# Mutating a nanobody against a *Streptomyces* recombinase domain

A protein surface that mixes charged and hydrophobic groups poses a double problem: a binder must cover the nonpolar side chains while compensating any charge it takes out of water. The site considered here, where arginines and acidic residues lie among valines, a tryptophan and a methionine, belongs to a resolvase/invertase-type recombinase catalytic domain-containing protein from *Streptomyces* sp. NBS 14/10.

The target sequence is: MSLGRTYQVDRYGIYERLSRVTEASTSIERQDEACRVEVRRRNGRVVGVWTDEGVSGAKPPLERPGMRELLDHVMGMDALMVWKIDRIARSFLGFAEIVKKLDDHNVALISATEPVDMSGPTGR

The starting nanobody (VHH) is: QVKLEESGGGLVQAGGSLRLSCAASGSSISNYPAGWFRQAPGKEREFVADIEFGTDYAYYADSVKGRFTIYRDNYKNTVYLQMNSLKPEDTAVYYCNAHDLATGEDYWGQGTQVTVSS

In silico complex, binder last:
């Protein structure tokens, strides 16, 4: 069995984002369930969920209300769980900005559906 | 800084029910993921239930699922634990917890004793 990180990760935040509220295949409800299932599989618990509906992944992270509030609370979590990495951002600059902030607080970035754990040089 | 005060503990027969209350002061309980832990004599403190920050979604330890219900009343600034179908194994001191997401700190109440007799 291969773990995504080498340390204990108990407290998870979840971030959810939808560019259109009618996007059926990636609805907020589906993202939420997938993330919670993966947190449970990892024997963790969710301490908070932050959601941005109707928000483009190209919008700067600090201009997104849900993401901004999440970033004010990263000290209280060990990992941030998202459905897919593109929920964080669809541009390299936006993604790198978030990864840097998470890394500064030793918060892992984990995808519920992709084999990516952000324990190091994810901004390359 | 939030202060937490538990109440509602006591002696109850197996199969009975109790409701624990955790009254918060100094800050709104809605600002925190908040929950309950318990500690039986000679054992480590263990997770019982909590409520997420920003939602009413609740988590339960497997040992209490279907029997215990956690809920929050923001008007009364209080978190409750409704405990049904109590078993002798539920005997413990129950502690309320609030987790400060901004600082990473945990705040604890003084605890309330729950004793379940057969």
């Amino acid at each position: 069995m291969s773990l995504g990180r080498t340390y204990q990760v108990d407290r998870y935040g979840i971030y959810e984002r939808l560019s259109r509220v009618t996007e059926a295949s990636t609805s907020i409800e589906r993202q939420d369930e997938a993330c919670r299932v993966e947190v449970r599989r990892r024997n963790g618990r969710v301490v908070g969920v932050w959601t941005d509906e109707g928000v483009s992944g190209a919008k700067p992270p600090l201009e997104r209300p849900g993401m901004r509030e999440l970033l004010d609370h990263v000290m209280g979590m060990d990992a941030l769980m998202v459905w897919k990495i593109d929920r964080i951002a669809r541009s390299f600059l936006g993604f790198a900005e978030i990864v840097k902030k998470l890394d500064d607080h030793n918060v892992a970035l984990i995808s519920a559906t992709e084999p990516v754990d952000m324990s190091g040089p994810t901004g390359r | 800084q939030v202060k937490l005060e538990e109440s509602g503990g006591g002696l109850v027969q197996a199969g009975g029910s109790l409701r624990l209350s955790c009254a918060a002061s100094g800050s709104s309980i809605s600002n925190y993921p908040a929950g309950w832990f318990r500690q039986a004599p000679g054992k480590e403190r263990e997770f019982v239930a909590d409520i997420e920050f920003g939602t009413d979604y609740a988590y339960y330890a497997d040992s209490v699922k279907g029997r215990f219900t956690i809920y929050r009343d923001n008007y009364k600034n209080t978190v409750y634990l409704q405990m049904n179908s109590l078993k002798p194994e539920d005997t413990a001191v129950y502690y309320c917890n609030a987790h400060d997401l901004a600082t990473g700190e945990d705040y604890w109440g003084q605890g309330t004793q729950v004793t379940v007799s057969s």

Nothing was measured in a laboratory; every structure and outcome is a computational prediction. Numbering is sequential rather than by an antibody scheme. Each mutant is made from, and compared with, the best nanobody so far, called the working design.

## H99→N

The starting nanobody has no reliable pose, so H99 in CDR3 has no assignable contacts. In the model, H99→N seems to hurt binding. The pose remains uncertain, leaving the cause unexplained.

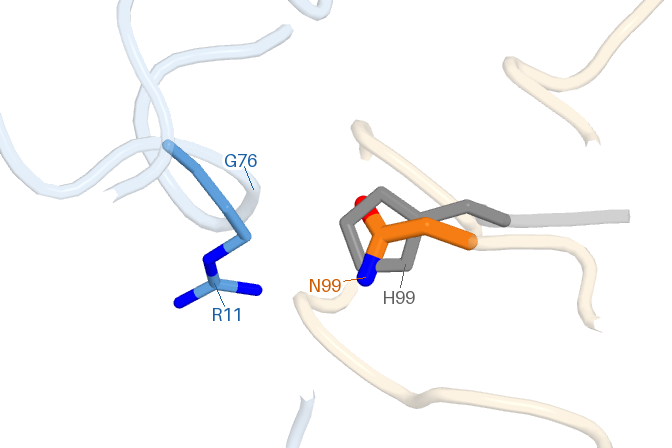
H99→N is shown with the old side chain in gray, the new in orange, and target R11 and G76 in blue. Here and below, any dashes link polar atoms that lie close in one sampled model; a bond that most other predictions lack is treated as absent in the text.

## Y57→G/G104→L/D106→E

These mutations remove a CDR2 ring and enlarge two CDR3 residues, all without known partners. The modelled variant is seemingly a weaker binder. It finds no dependable placement, and no single mutation can be blamed.

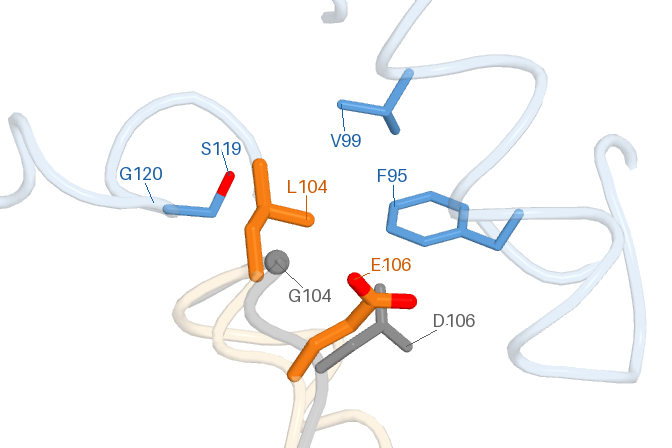
G104→L/D106→E appears with target F95, V99, S119 and G120, the old binder overlaid on the new pose.

## E52→W/Y57→F/G104→P

Again without known contacts, CDR2 loses a charge and a hydroxyl while CDR3 gains a rigid proline. The combination is predicted to weaken binding. No credible interface emerges to explain why.

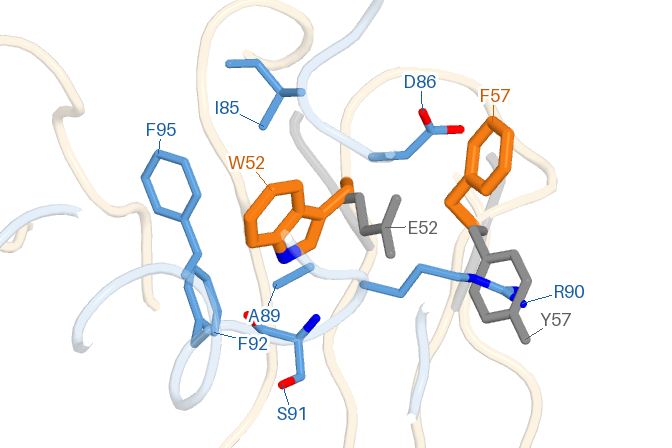
E52→W/Y57→F appears with target I85, D86, R90 and F92, the old binder overlaid on the new pose.

## F53→T/Y59→H/G104→Y

Two CDR2 aromatics shrink and CDR3 gains a ring, at positions whose partners are undefined. Computed affinity goes down, and the binding geometry stays unresolved.

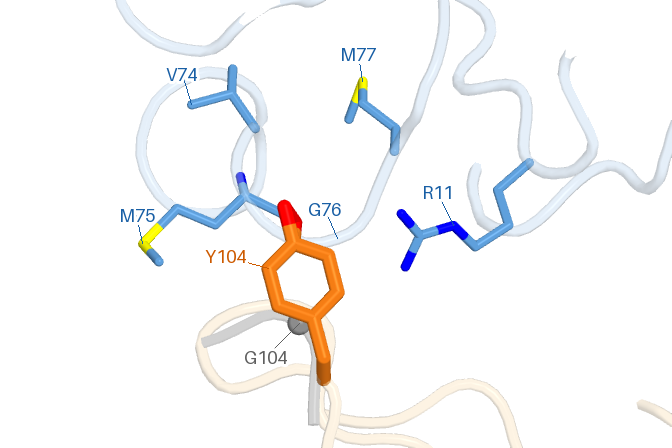
G104→Y is shown with target R11, M75 and G76.

## G104→L

Leucine alone replaces the flexible CDR3 glycine, which has no established contact. This makes for a worse predicted binder, still without a settled pose. The starting sequence remains the working design.

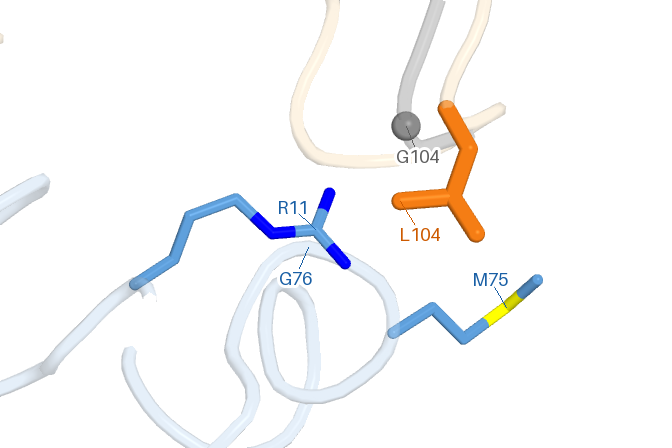
G104→L is drawn beside target R11, M75 and G76.

## F53→Y

This mutation adds a hydroxyl to a CDR2 ring with no assignable partners. In the model it seems to help binding, and the mutant becomes the working design.

A defined pose appears. Binder Y53 forms a backbone-to-backbone hydrogen bond with target V47, rests against target W50 and hydrogen-bonds to target E69. Phenylalanine could supply the backbone and ring contacts, so the hydroxyl's bond to the carboxylate is the likeliest source of the gain.

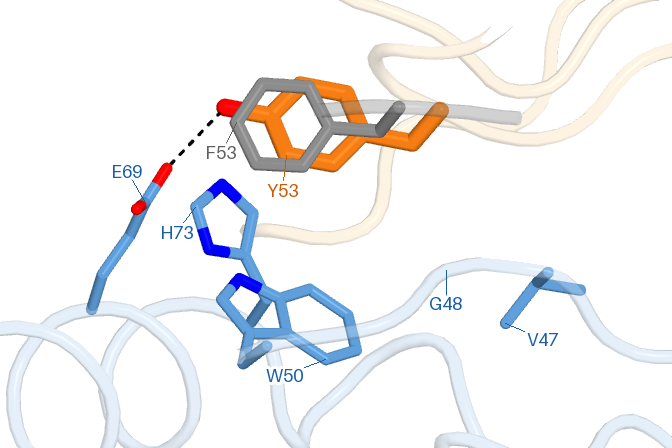
F53→Y is shown with target V47, W50, E69 and H73.

## L101→Y

L101 in CDR3 nestles among target V47, W50, H73 and G76, bonding backbone to backbone with the last. The tyrosine variant, modelled with the target, is seemingly a far weaker binder. The defined pose disappears, perhaps because a space suited to leucine cannot accept a longer, polar-tipped ring.

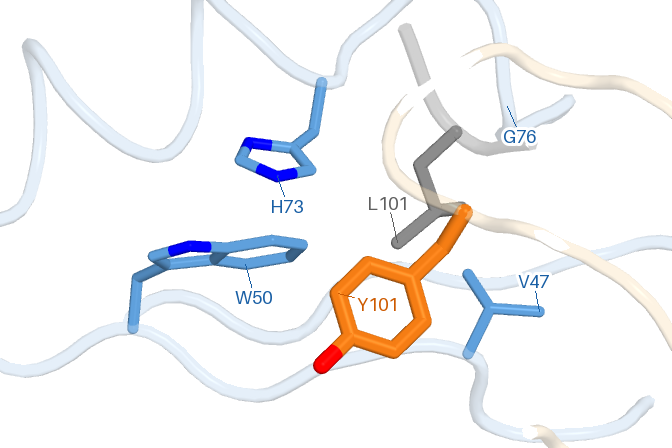
L101→Y is shown among target V47, W50, H73 and G76.

## D50→N/Y53→R/G104→F

In CDR2, D50 forms a salt bridge with target R45, and Y53 engages target V47, W50 and E69; G104 in CDR3 grazes target M75 and G76. Replacing all three is predicted to weaken binding greatly. No reliable pose remains. Removing an acid and adding a cation may both be unfavorable near the target's arginines.

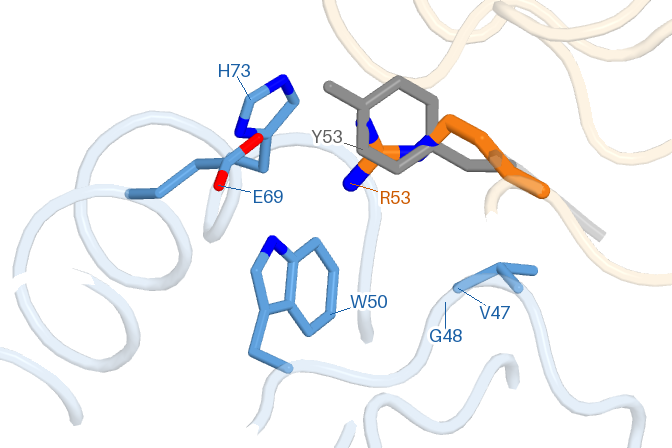
Y53→R appears with target V47, W50, E69 and H73.

## D50→Y/A102→G/D106→S

Binder D50 and D106 pair with target R45 and R11 respectively, while A102 in CDR3 brushes target D72, H73 and M75. With these three mutated, computed affinity falls sharply. The placement becomes uncertain, plausibly through loss of the salt bridges, although glycine could also loosen the loop.

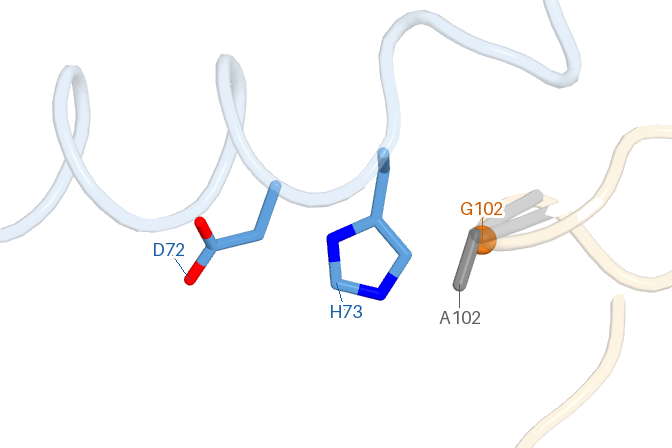
A102→G is drawn beside target D72 and H73.

## D50→E/E52→D/Y59→H

All three positions lie in CDR2. D50 pairs with target R45; E52 pairs with target R36 and lies against V46 and V47; binder Y59 hydrogen-bonds to target R36 and contacts R45 and V46. The mutations make for a far worse predicted binder, with no dependable pose. Both acids keep their charge, so their reach may matter, or the loss may come from replacing tyrosine.

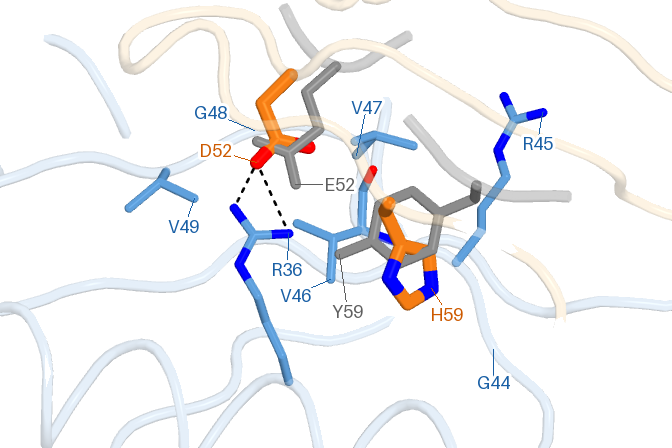
E52→D/Y59→H appears with target R36, R45, V46 and V47.

## P33→I/Y53→F/G104→T

P33 in CDR1 rests on target V47, binder Y53 bonds to target E69, and binder G104 skims target M75 and G76. In the model, this set seems to hurt binding badly. The pose is lost. Removing the hydroxyl may contribute, as may two new β-branched residues in the loops.

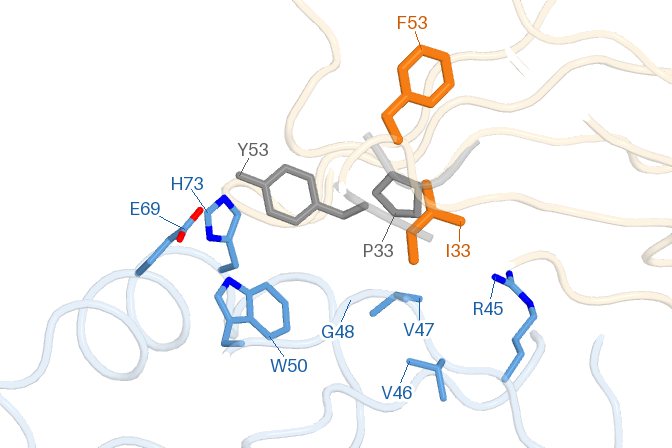
P33→I/Y53→F is overlaid on the earlier pose, with target R45, V47, W50 and E69.

## Y53→H/Y59→F/A102→S

The binder's Y53 and Y59 hydrogen-bond to target E69 and R36 respectively, and its A102 lightly meets target D72, H73 and M75. The modelled variant is seemingly a weaker binder. Its placement is unclear; disturbing the tyrosines' hydrogen bonds is a possible cause.

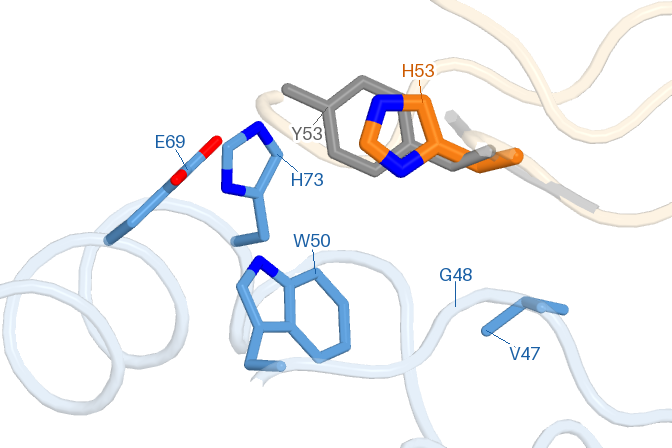
Y53→H is shown with target V47, W50, E69 and H73.

## D50→E/E52→Y/Y57→E

In CDR2, D50 pairs with target R45, while E52 pairs with target R36 and Y57 leans on that same arginine. These mutations are predicted to weaken binding severely. No trustworthy pose survives, suggesting that an acid at position 57 cannot replace the original arrangement around the arginines.

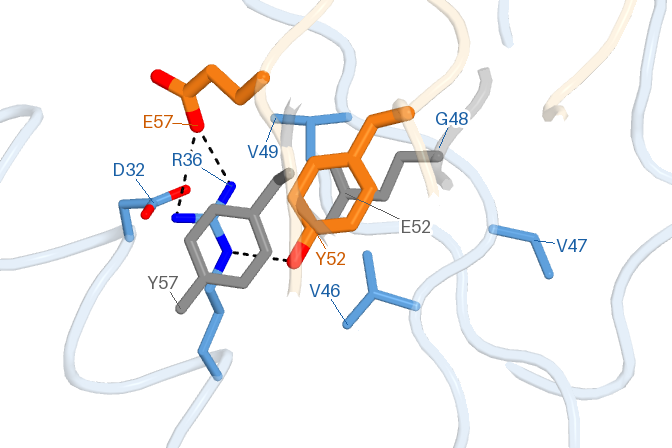
E52→Y/Y57→E appears with target D32, R36, V46 and V47.

## A34→M

A34 in CDR1 makes no persistent contact with the target. With methionine there, computed affinity stays about level. The larger side chain finds no steady partner either, which probably explains its neutrality, and it is not retained.

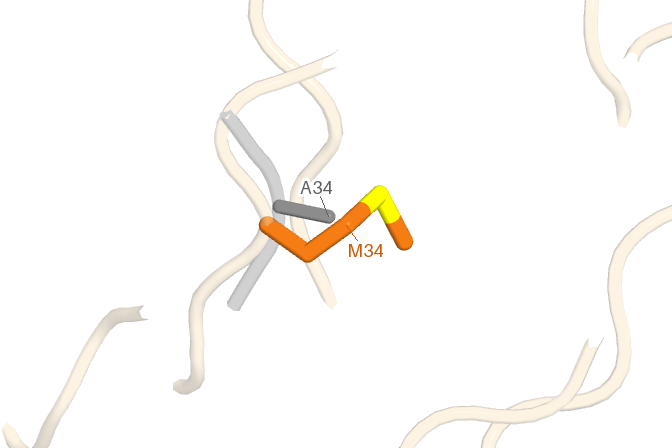
A34→M is shown with no target residue close enough to draw.

## S28→T/Y53→F/A102→K

S28 in CDR1 has no lasting contact, binder Y53 engages target V47, W50 and E69, and binder A102 grazes target D72, H73 and M75. The mutations make for an essentially unchanged predicted binder and are not carried forward.

Binder T28 remains unengaged. F53 keeps the backbone bond to target V47 and the contact with W50, and both binder F53 and K102 press against target H73. This packing may offset the lost bond to target E69, so the hydroxyl appears dispensable in some sequences.

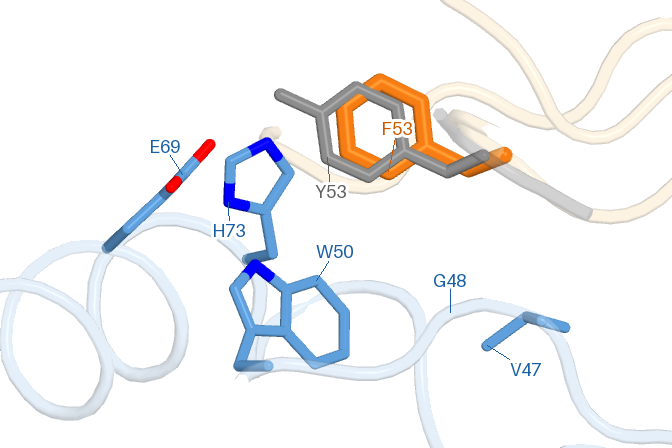
Y53→F is drawn with target V47, W50, E69 and H73.

## P33→L/T55→S/G104→L

Binder P33 rests on target V47, T55 in CDR2 has no steady partner, and binder G104 skims target M75 and G76. In the model, the combination seems to help binding greatly, and it becomes the working design.

The pose shifts. Binder L33 still covers target V47 and adds a backbone hydrogen bond to target R5, while S55 meets target V49 and L104 lies against target M75. Binder Y53 gains a backbone-to-backbone bond with target V49 and packing against target E69. Binder Y59 trades its bond to target R36 and its packing against V46 for a hydrogen bond to the V46 backbone, and binder F47 leaves target R45.

Better backbone pairing and hydrophobic coverage plausibly explain the gain, but no mutation can take sole credit. G104→L alone was unfavorable in the starting sequence, so any benefit from it probably depends on context.

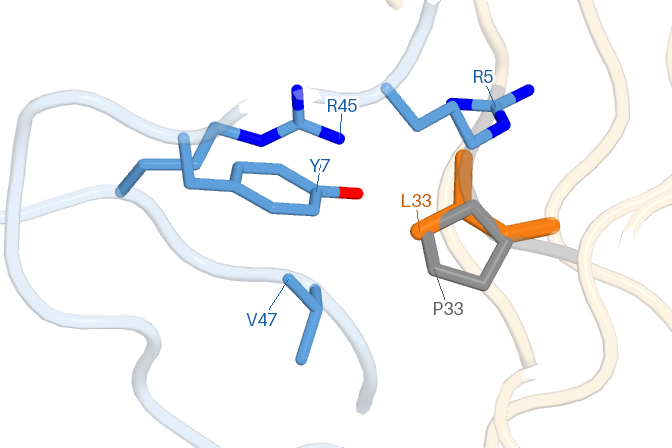
P33→L is shown with target R5, Y7, R45 and V47.

## E52→T

E52 in CDR2 forms a salt bridge with target R36 and lies along target V46 and V47. The modelled threonine variant is seemingly a far weaker binder, and its pose is unresolved. Short, neutral threonine probably cannot replace glutamate's reach or charge, a reading consistent with the mutants carrying aspartate, tyrosine or tryptophan here.

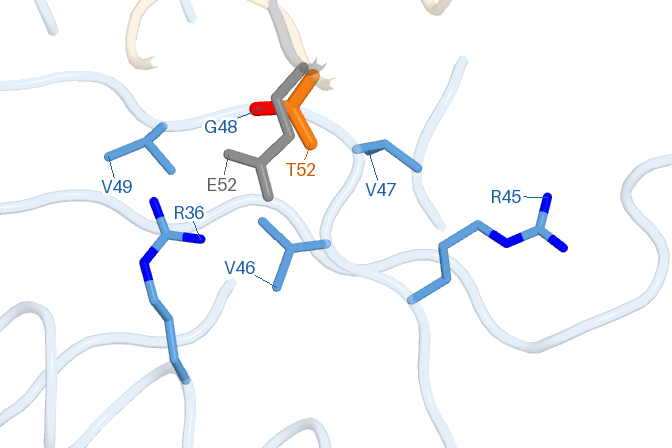
E52→T appears with target R36, R45, V46 and V47.

## L33→N/D50→E/D106→N

Binder L33 contacts target V47 and R5, D50 now pairs with target R5 and R45, and D106 pairs with target R5. With all three mutated, computed affinity drops steeply. No convincing pose remains. A polar amide beside valine and disrupted charge pairing around target R5 are plausible causes that cannot be separated.

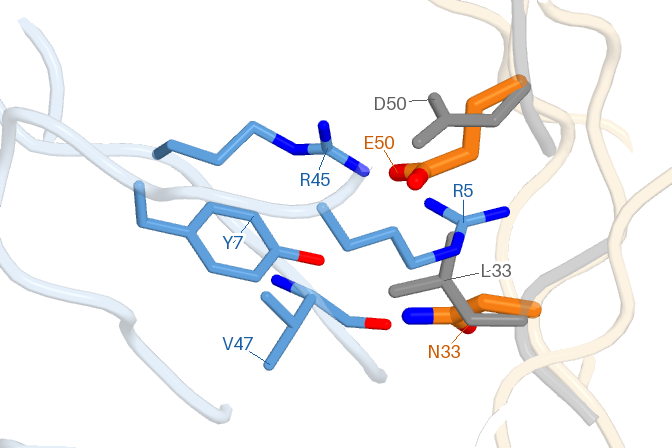
L33→N/D50→E is overlaid on the earlier pose, with target R5, Y7, R45 and V47.

## P33→L/F53→Y/T55→S/G104→L in the complex

The best design overall carries these four mutations. It has a confidently modelled interface and is predicted to bind far better than the starting nanobody.

Its sequence is: QVKLEESGGGLVQAGGSLRLSCAASGSSISNYLAGWFRQAPGKEREFVADIEYGSDYAYYADSVKGRFTIYRDNYKNTVYLQMNSLKPEDTAVYYCNAHDLATLEDYWGQGTQVTVSS

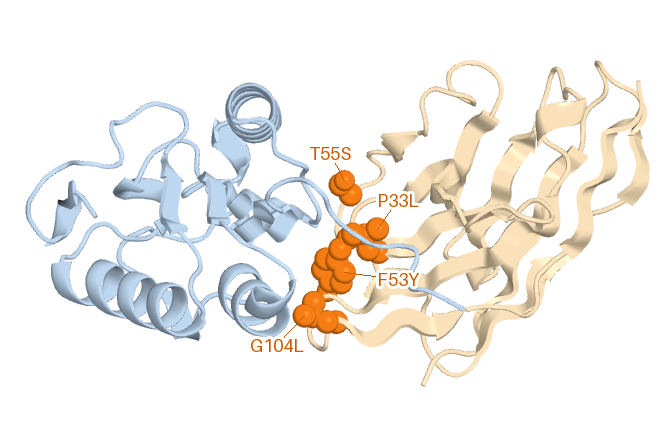
The whole complex shows the target in pale blue, the binder in pale orange, and side chains changed from the start as orange spheres.

The predictions favor acids positioned to meet the target's arginines: binder E52 for target R36, D50 for target R5 and R45, and D106 for target R5. The evidence is clearest for E52, the only one mutated alone. Binder F37, N97 and H99 also surround target R5, while binder Y57 and Y59 lie against target R36 and R45.

They also favor a six-membered aromatic ring at binder position 53, preferably tyrosine, resting on target W50 and bonding to E69 while its backbone pairs with target V47 and V49. Leucine suits position 101, against target V47, H73 and G76. Leucines at 33 and 104 and serine at 55 are supported as a set, covering target V47, M75 and V49 respectively.

The predictions disfavor tyrosine at 101 and threonine at 52 and, on the evidence of combined mutations, arginine or histidine at 53 and neutralizing or resizing the interface acids.